# Nanobody mutations against a Flavobacteriaceae zinc ribbon protein

The target is a putative zinc ribbon domain-containing protein from Flavobacteriaceae.

Target sequence: METIRTSKFCQSCGMPMKKDPQHGGLNKDGTKSADYCSYCYVNGEFTFKGNAKEMQAFCKEKMIEQGSSKFLAWLFTRSIPWLSRWRTKGK

Starting nanobody, numbered sequentially: QVQLVESGGGLVQAGGSLRLSCAASGSIDDYNVMGWYRQAPGKQRELVAAIIFDIVPVYADSVKGRFTISRDNAKNTVYLQMNSLKPGDTAVYYCNLIQYVDDPYTDYWGQGTQVTVSS

Predicted complex (target, then binder):
């Protein structure tokens, strides 16, 4: 095996998982999520209830609030629809 | 810091192909975006293609279907395969790296490589 299967970034919002102070969101059984950050995933449920476009807008605004240009915030959030949470349609 | 070295530019006839390379060296964070921008005389620099975290490509509409961006993370090198070149693609092409570590982002630019497409 050439790699350990862990997500480098949250599969809901795109933040780097290593920057999550809680080291992952909380599954229903109390274990830490390997795929979702603690801001996105609590007790086995997503905290953000919108769609991928709404997540893009939310993350773009957060990046701008933190000092990123509109272009950079737009560019980085292009990754969100490719994240695994958003590639599956509801099942 | 970070240094970017481009190569692969040159003169080519319309319909031809070129492959640009950009090697990054220095203090590179895993969470970055590498890409290509171009600037023709009298015009503003514009995005051509970028690749986010080695996974998600982004293309300008004018190059979709003709250009392909790819990245070798082991070498911190990004490539731009340019097919079906048109005279309108003539420009200086700049490699760019953007690292999101803290606020604000830090970006780095190569020296540029000339691409000239003759009719």
């Amino acid at each position: 095996m050439e790699t350990i299967r862990t997500s480098k970034f949250c599969q809901s919002c795109g933040m780097p998982m290593k920057k999550d102070p809680q080291h992952g969101g909380l599954n229903k059984d109390g274990t830490k999520s390997a795929d979702y950050c603690s801001y996105c995933y609590v007790n086995g449920e997503f905290t953000f209830k919108g769609n991928a476009k709404e997540m893009q807008a939310f993350c773009k605004e957060k990046m701008i609030e933190q000092g990123s240009s509109k272009f950079l915030a737009w560019l980085f959030t292009r990754s969100i629809p490719w994240l695994s949470r958003w590639r599956t349609k509801g099942k | 810091q970070v240094q970017l070295v481009e190569s692969g530019g040159g003169l080519v006839q319309a319909g031809g192909s070129l492959r640009l390379s950009c090697a990054a060296s220095g203090s590179i964070d895993d969470y970055n975006v590498m890409g290509w921008y171009r600037q023709a005389p009298g015009k503003q620099r514009e995005l051509v293609a970028a690749i986010i975290f080695d996974i998600v490509p982004v293309y300008a509409d004018s190059v979709k279907g003709r250009f392909t961006i790819s990245r070798d993370n082991a070498k911190n090198t990004v490539y731009l395969q340019m097919n079906s070149l048109k005279p309108g693609d003539t420009a200086v092409y700049y490699c760019n790296l953007i690292q999101y570590v803290d606020d604000p982002y830090t970006d780095y630019w190569g020296q540029g490589t000339q691409v000239t497409v003759s009719s």

None of these binders was made or assayed, so all structures and binding effects are predictions.

1. I52V and V56A, in CDR2, give a design that is superior to the start by the score. Val52 keeps target Phe76 and Ser79 but releases Arg78, while Ala56 still meets target Ser79 and Trp82. Binder Ile55 moves from target Phe9 to Trp82, and binder Tyr31 loses its hydrogen bond to the target's Lys8 backbone. Slightly smaller side chains may seat the loop better against this helix. This design becomes the parent.

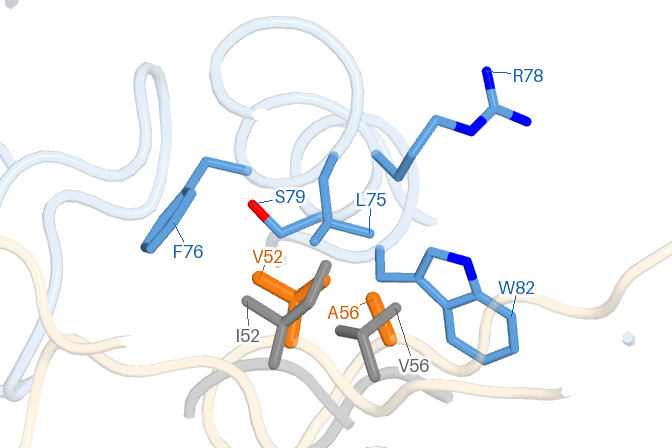
I52V and V56A beside target Phe76, Ser79 and Trp82, with old side chains gray, new ones orange and target residues blue. In every panel, a dashed line is a polar contact in that particular model; the description keeps to bonds found in a majority of the models.

2. With D30Y, F53I and Y105L, one in each CDR, the design is far inferior by the score. It has no reliable modelled placement. In the parent, Asp30 forms a salt bridge with target Lys8, Phe53 lies against target Phe9, Phe76 and Ser79, and Tyr105 touches target Leu72. Tyrosine cannot replace the charge pairing, but no single mutation can be blamed.

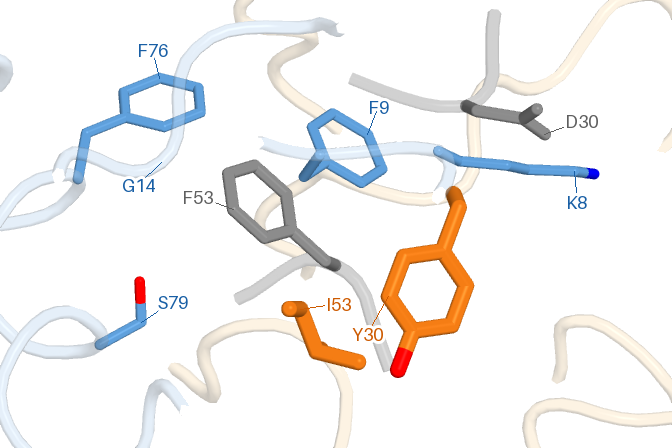
D30Y and F53I near target Lys8, Phe9 and Phe76.

3. D29W, D30I and V52H leave the design far inferior by the score, with its position on the target uncertain. The parent's Asp29 and Asp30 pair with target Lys18 and Lys8, and both charges are now gone. Histidine also brings a polar ring to Val52's place beside target Phe76, where it may fit poorly.

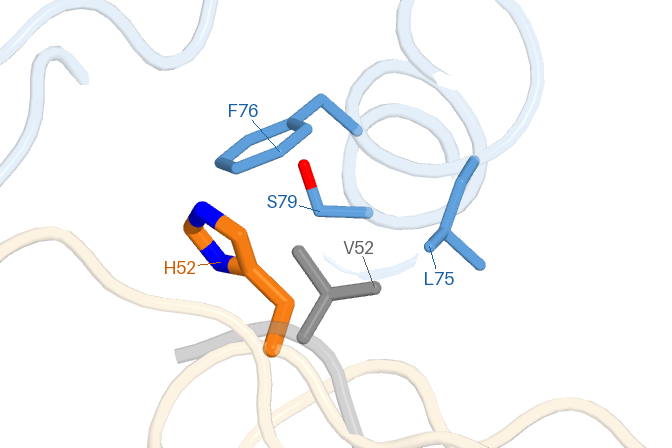
V52H laid onto the parent's pose, near target Leu75, Phe76 and Ser79.

4. By the score, the CDR2 pair A56K and P57E is inferior to the parent. Lys56 keeps alanine's contacts with target Ser79 and Trp82, but Glu57 loses proline's contact with Trp82. A flexible, charged side chain is probably a poorer partner for that indole than the proline ring.

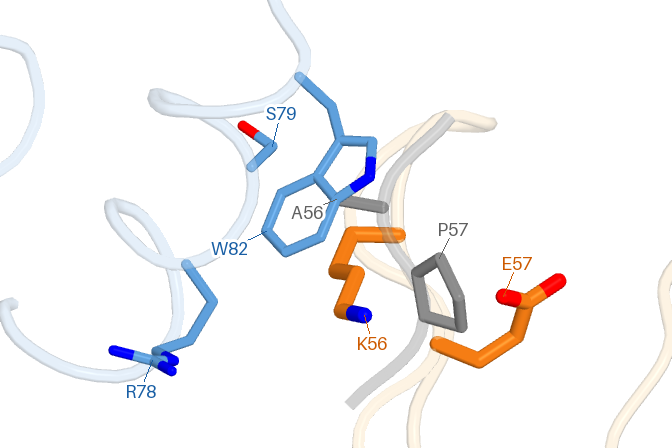
A56K and P57E beside target Arg78, Ser79 and Trp82.

5. Combining D30L, F53V and D103R proves far inferior by the score. No dependable complex emerges. The mutations remove Asp30's salt bridge to target Lys8, shrink the side chain facing target Phe9 and Phe76, and reverse the charge of a CDR3 residue that only grazes target Gln66. Their effects cannot be separated.

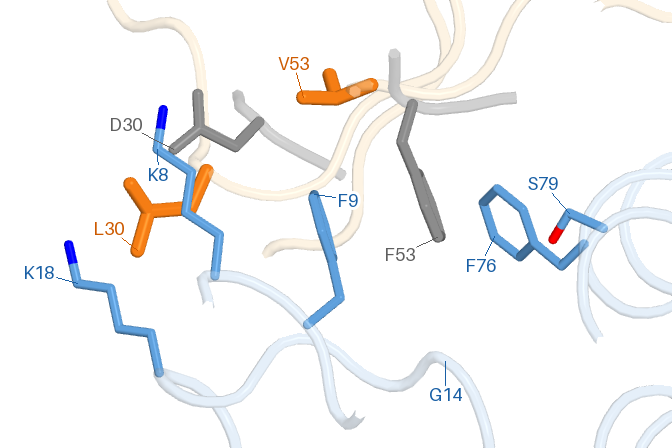
F53V and D30L near target Lys8, Phe9 and Phe76.

6. D29E, V33T and F53N make the design superior by the score. Glu29 preserves the salt bridge to target Lys18. Thr33 only brushes target Phe76, where valine met both Leu75 and Phe76, and Asn53 retains only target Phe9. Binder Ile55 gains target Ser79 and binder Tyr100 gains target Pro16, though binder Asp30 loses its Lys8 salt bridge. These mixed changes do not readily explain the gain. All three mutations carry forward in the new parent.

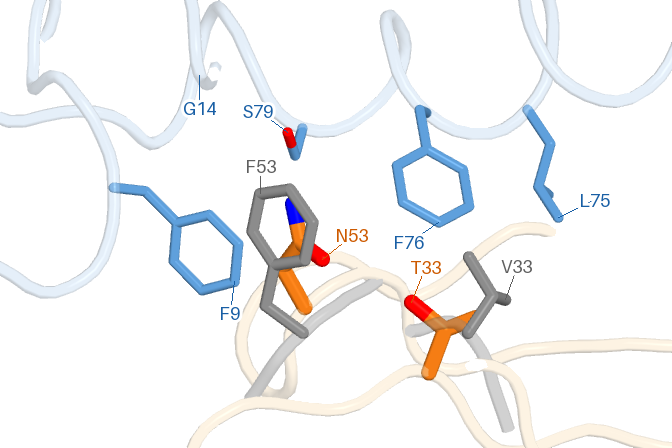
F53N and V33T near target Phe9, Leu75 and Phe76.

7. Restoring the original CDR2 residues with V52I and A56V is inferior by the score. Ile52 adds a contact with target Arg78, and Val56 keeps alanine's partners, but binder Ile55 and Pro57 both lose target Trp82. Together with design 1, this suggests that the bulkier pair holds its neighbors off the tryptophan.

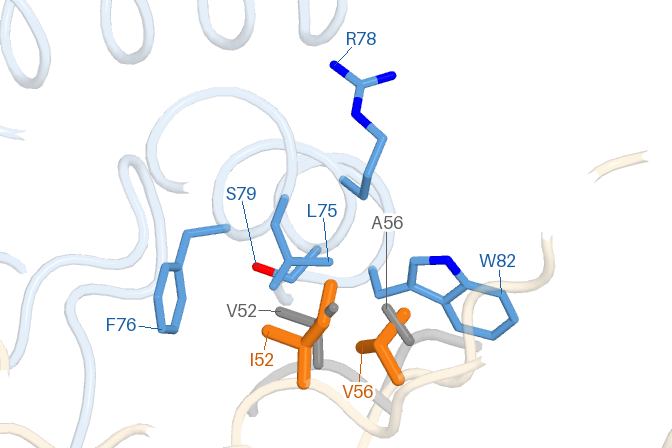
V52I and A56V beside target Phe76, Arg78 and Trp82.

8. The score rates N53L, A56S and Y105S far inferior to the parent. Leu53 extends from target Phe9 to Gly14, Phe76, Ser79 and Leu83, but Ser56 loses target Ser79 and Ser105 gives up tyrosine's contact with target Phe76. Binder Pro57 and Val58 also release target Trp82 and Trp74, respectively. Wider contact at one position evidently need not help the whole interface.

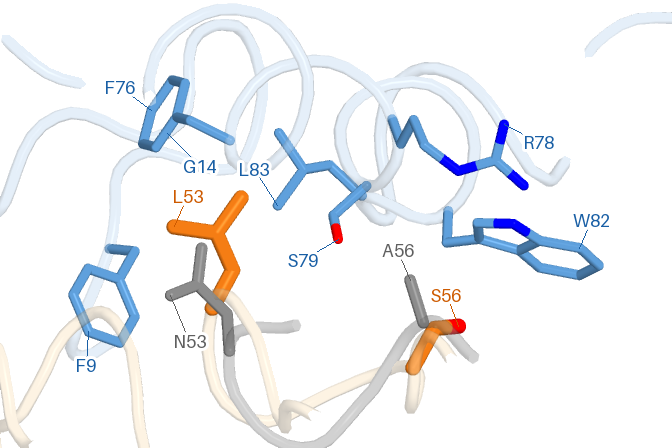
N53L and A56S among target Phe9, Phe76, Ser79 and Trp82.

9. Y31F with A56V is about level with the parent by the score. Tyr31 rested against target Lys8 and Phe9, whereas Phe31 just skims Phe9. Val56 keeps target Ser79 and Trp82. The binder shifts, losing Pro57's contact with target Trp82 while Asp30 gains a salt bridge to target Lys18, so the changes may offset each other. The parent stays.

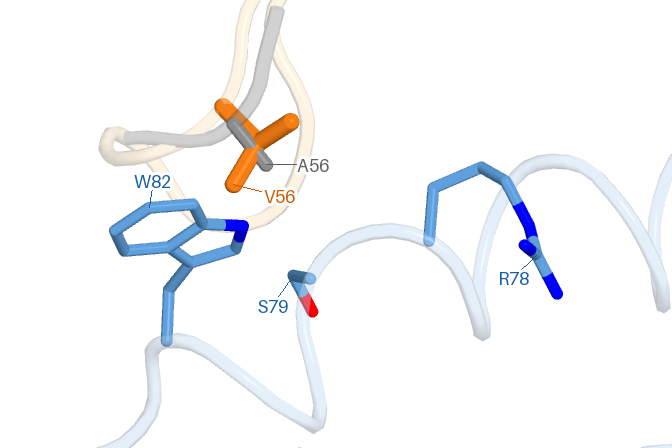
A56V beside target Arg78, Ser79 and Trp82.

10. A design with Y31Q and Y105S is inferior by the score. Gln31 trades target Lys8 for Pro16 and Phe76 while keeping Phe9, and Ser105 leaves target Phe76 and only brushes Leu72. Binder Tyr100 loses target Pro16 and Lys18, which may weaken CDR3's hold.

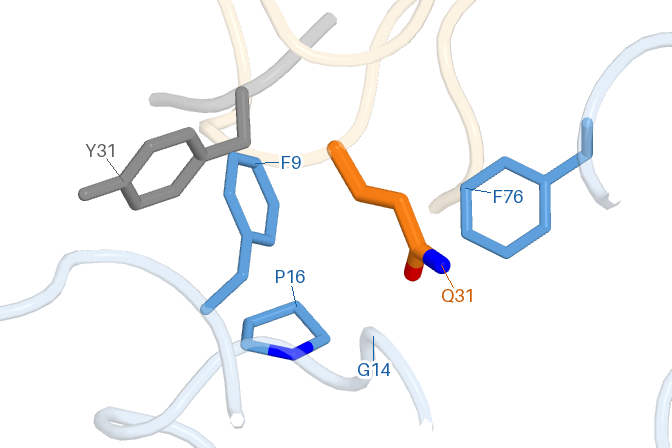
Y31Q near target Phe9, Pro16 and Phe76, with the old binder laid onto the new pose.

11. A56P and Y105F together are far inferior by the score. The binder cannot be placed with confidence. Phenylalanine keeps the ring that met target Phe76, while proline constrains the backbone facing target Ser79 and Trp82, directly before binder Pro57. A distorted CDR2 is plausible, but neither mutation is tried alone.

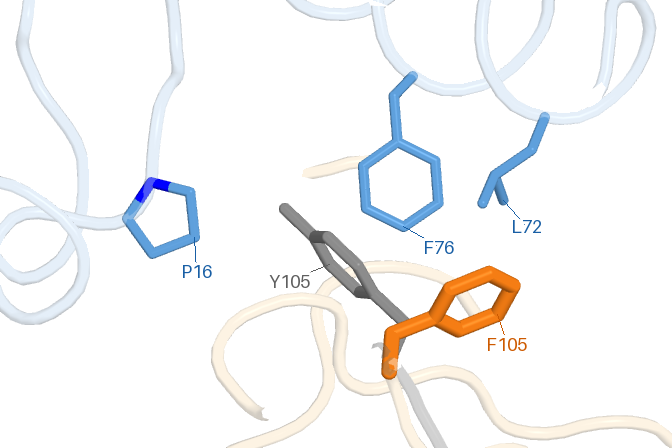
Y105F laid onto the parent's pose, near target Pro16, Leu72 and Phe76.

12. For Y31H and Y105R, the score is essentially unchanged. His31 loses target Lys8 and only grazes Phe9, and Arg105 has no lasting target contact, where tyrosine met Phe76. Neither tyrosine appears essential, and the parent is retained.

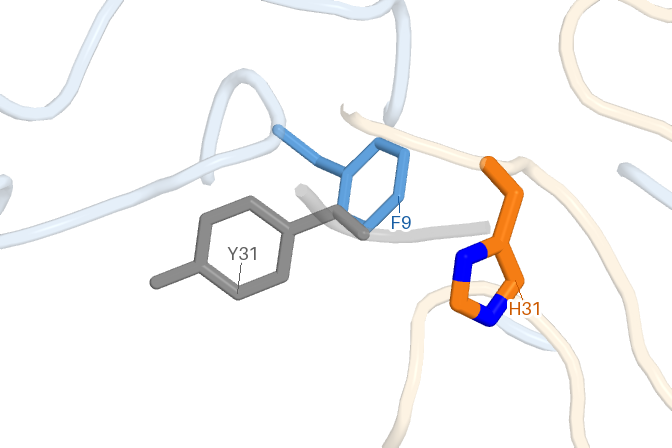
Y31H beside target Phe9, with the old binder laid onto the new pose.

13. Two truncations, V52A and Y100S, yield a design far inferior by the score, with no trustworthy placement. In the parent, Val52 sits against target Leu75, Phe76 and Ser79, and Tyr100 spans target Pro16, Lys18 and Lys19. The shorter side chains probably leave one or both patches underfilled.

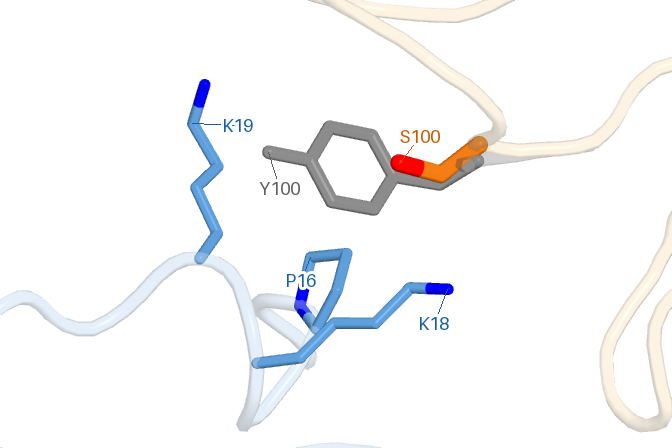
Y100S laid onto the parent's pose, near target Pro16, Lys18 and Lys19.

14. E29D, Y31L and P57D come out far inferior by the score. Asp29 keeps the salt bridge to target Lys18, Leu31 adds target Pro16 and Lys18 to tyrosine's partners, and Asp57 still touches target Trp82, though a carboxylate may suit it less than proline. Elsewhere, binder Leu47, Val58 and Tyr100 lose target Phe71, Trp74 and Pro16, respectively. These scattered losses may explain the drop.

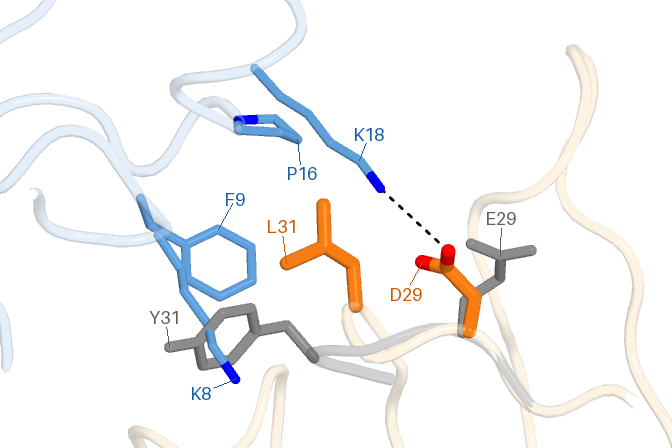
Y31L and E29D near target Lys8, Phe9, Pro16 and Lys18, with the old binder laid onto the new pose.

15. By the score, V52I with A56L is far inferior. The modelled binding arrangement is unreliable. Both mutations add bulk where the parent meets target Leu75, Phe76, Ser79 and Trp82. Crowding is plausible, although Lys56 stayed in contact in design 4, so length alone is an incomplete explanation.

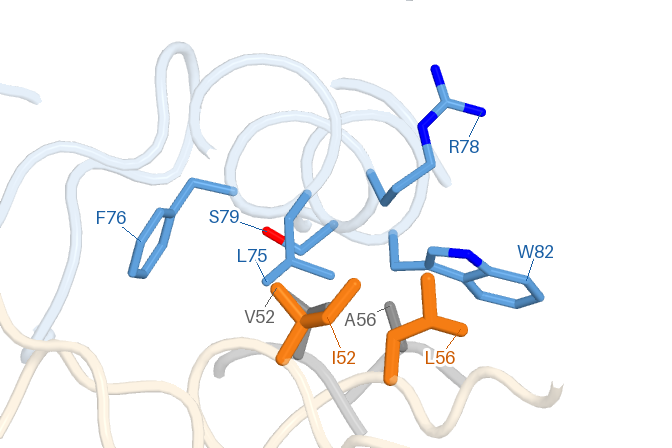
V52I and A56L beside target Leu75, Phe76, Ser79 and Trp82.

16. D54S and Y105K produce a design superior by the score. Ser54 lightly touches target Phe9, where aspartate had no stable contact, and Lys105 gives up tyrosine's contact with target Phe76. Binder Asn53 gains a hydrogen bond to the target's Gly14 backbone, Asp30 pairs with target Lys18, and Thr33 reaches target Leu75. The benefit may be indirect, through these other residues, and both mutations are kept.

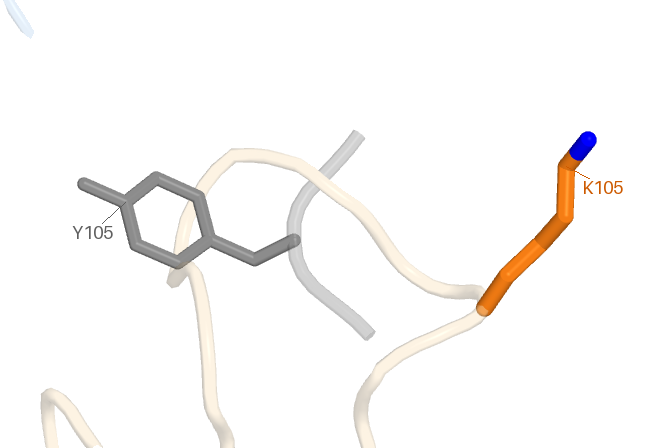
Y105K with the old binder laid onto the new pose and no target residue close enough to draw.

Design 16 is the best overall and is far superior to the start by the score, with moderate confidence in its predicted interface. It carries D29E, V33T, I52V, F53N, D54S, V56A and Y105K.

Final sequence: QVQLVESGGGLVQAGGSLRLSCAASGSIEDYNTMGWYRQAPGKQRELVAAIVNSIAPVYADSVKGRFTISRDNAKNTVYLQMNSLKPGDTAVYYCNLIQYVDDPKTDYWGQGTQVTVSS

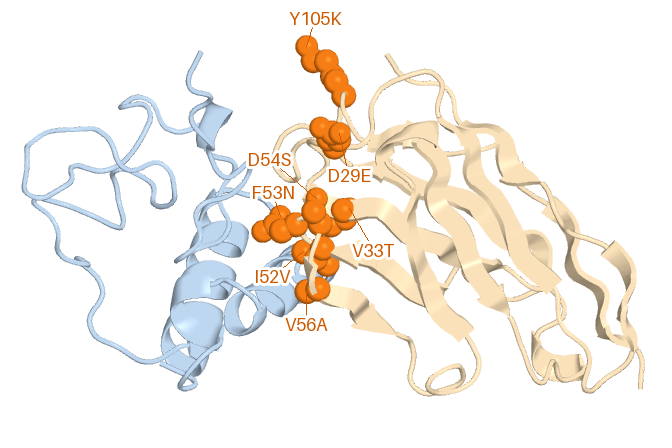
The final complex, with the target pale blue, the binder pale orange and side chains that differ from the start as orange spheres.

The predictions favor a compact, largely nonpolar CDR2 against the target's helical face: Val52 on Leu75, Phe76 and Ser79, Ile55, Ala56 and Pro57 around Trp82, and Val58 on Trp74, Leu75 and Arg78. Binder position 53 suits a small polar residue, with asparagine hydrogen bonding to target Gly14 and Ser79. Framework Tyr37 and Leu47 cover target Phe71, and CDR3 Val101 meets target Met63 and Phe76.

Around the target's lysines, the models favor acidic partners, with binder Asp30 pairing with Lys8 and Lys18 and binder Asp102 with Lys19, alongside an aromatic Tyr100 over target Pro16 and Lys19. Binder positions 31 and 105 tolerate some variation. The predictions argue against hydrophobic replacements for Asp30, acidic ones for Pro57, enlarging 52 and 56 together, and trimming 52 and 100 together. Because every design combines mutations, these single-position preferences remain inferences.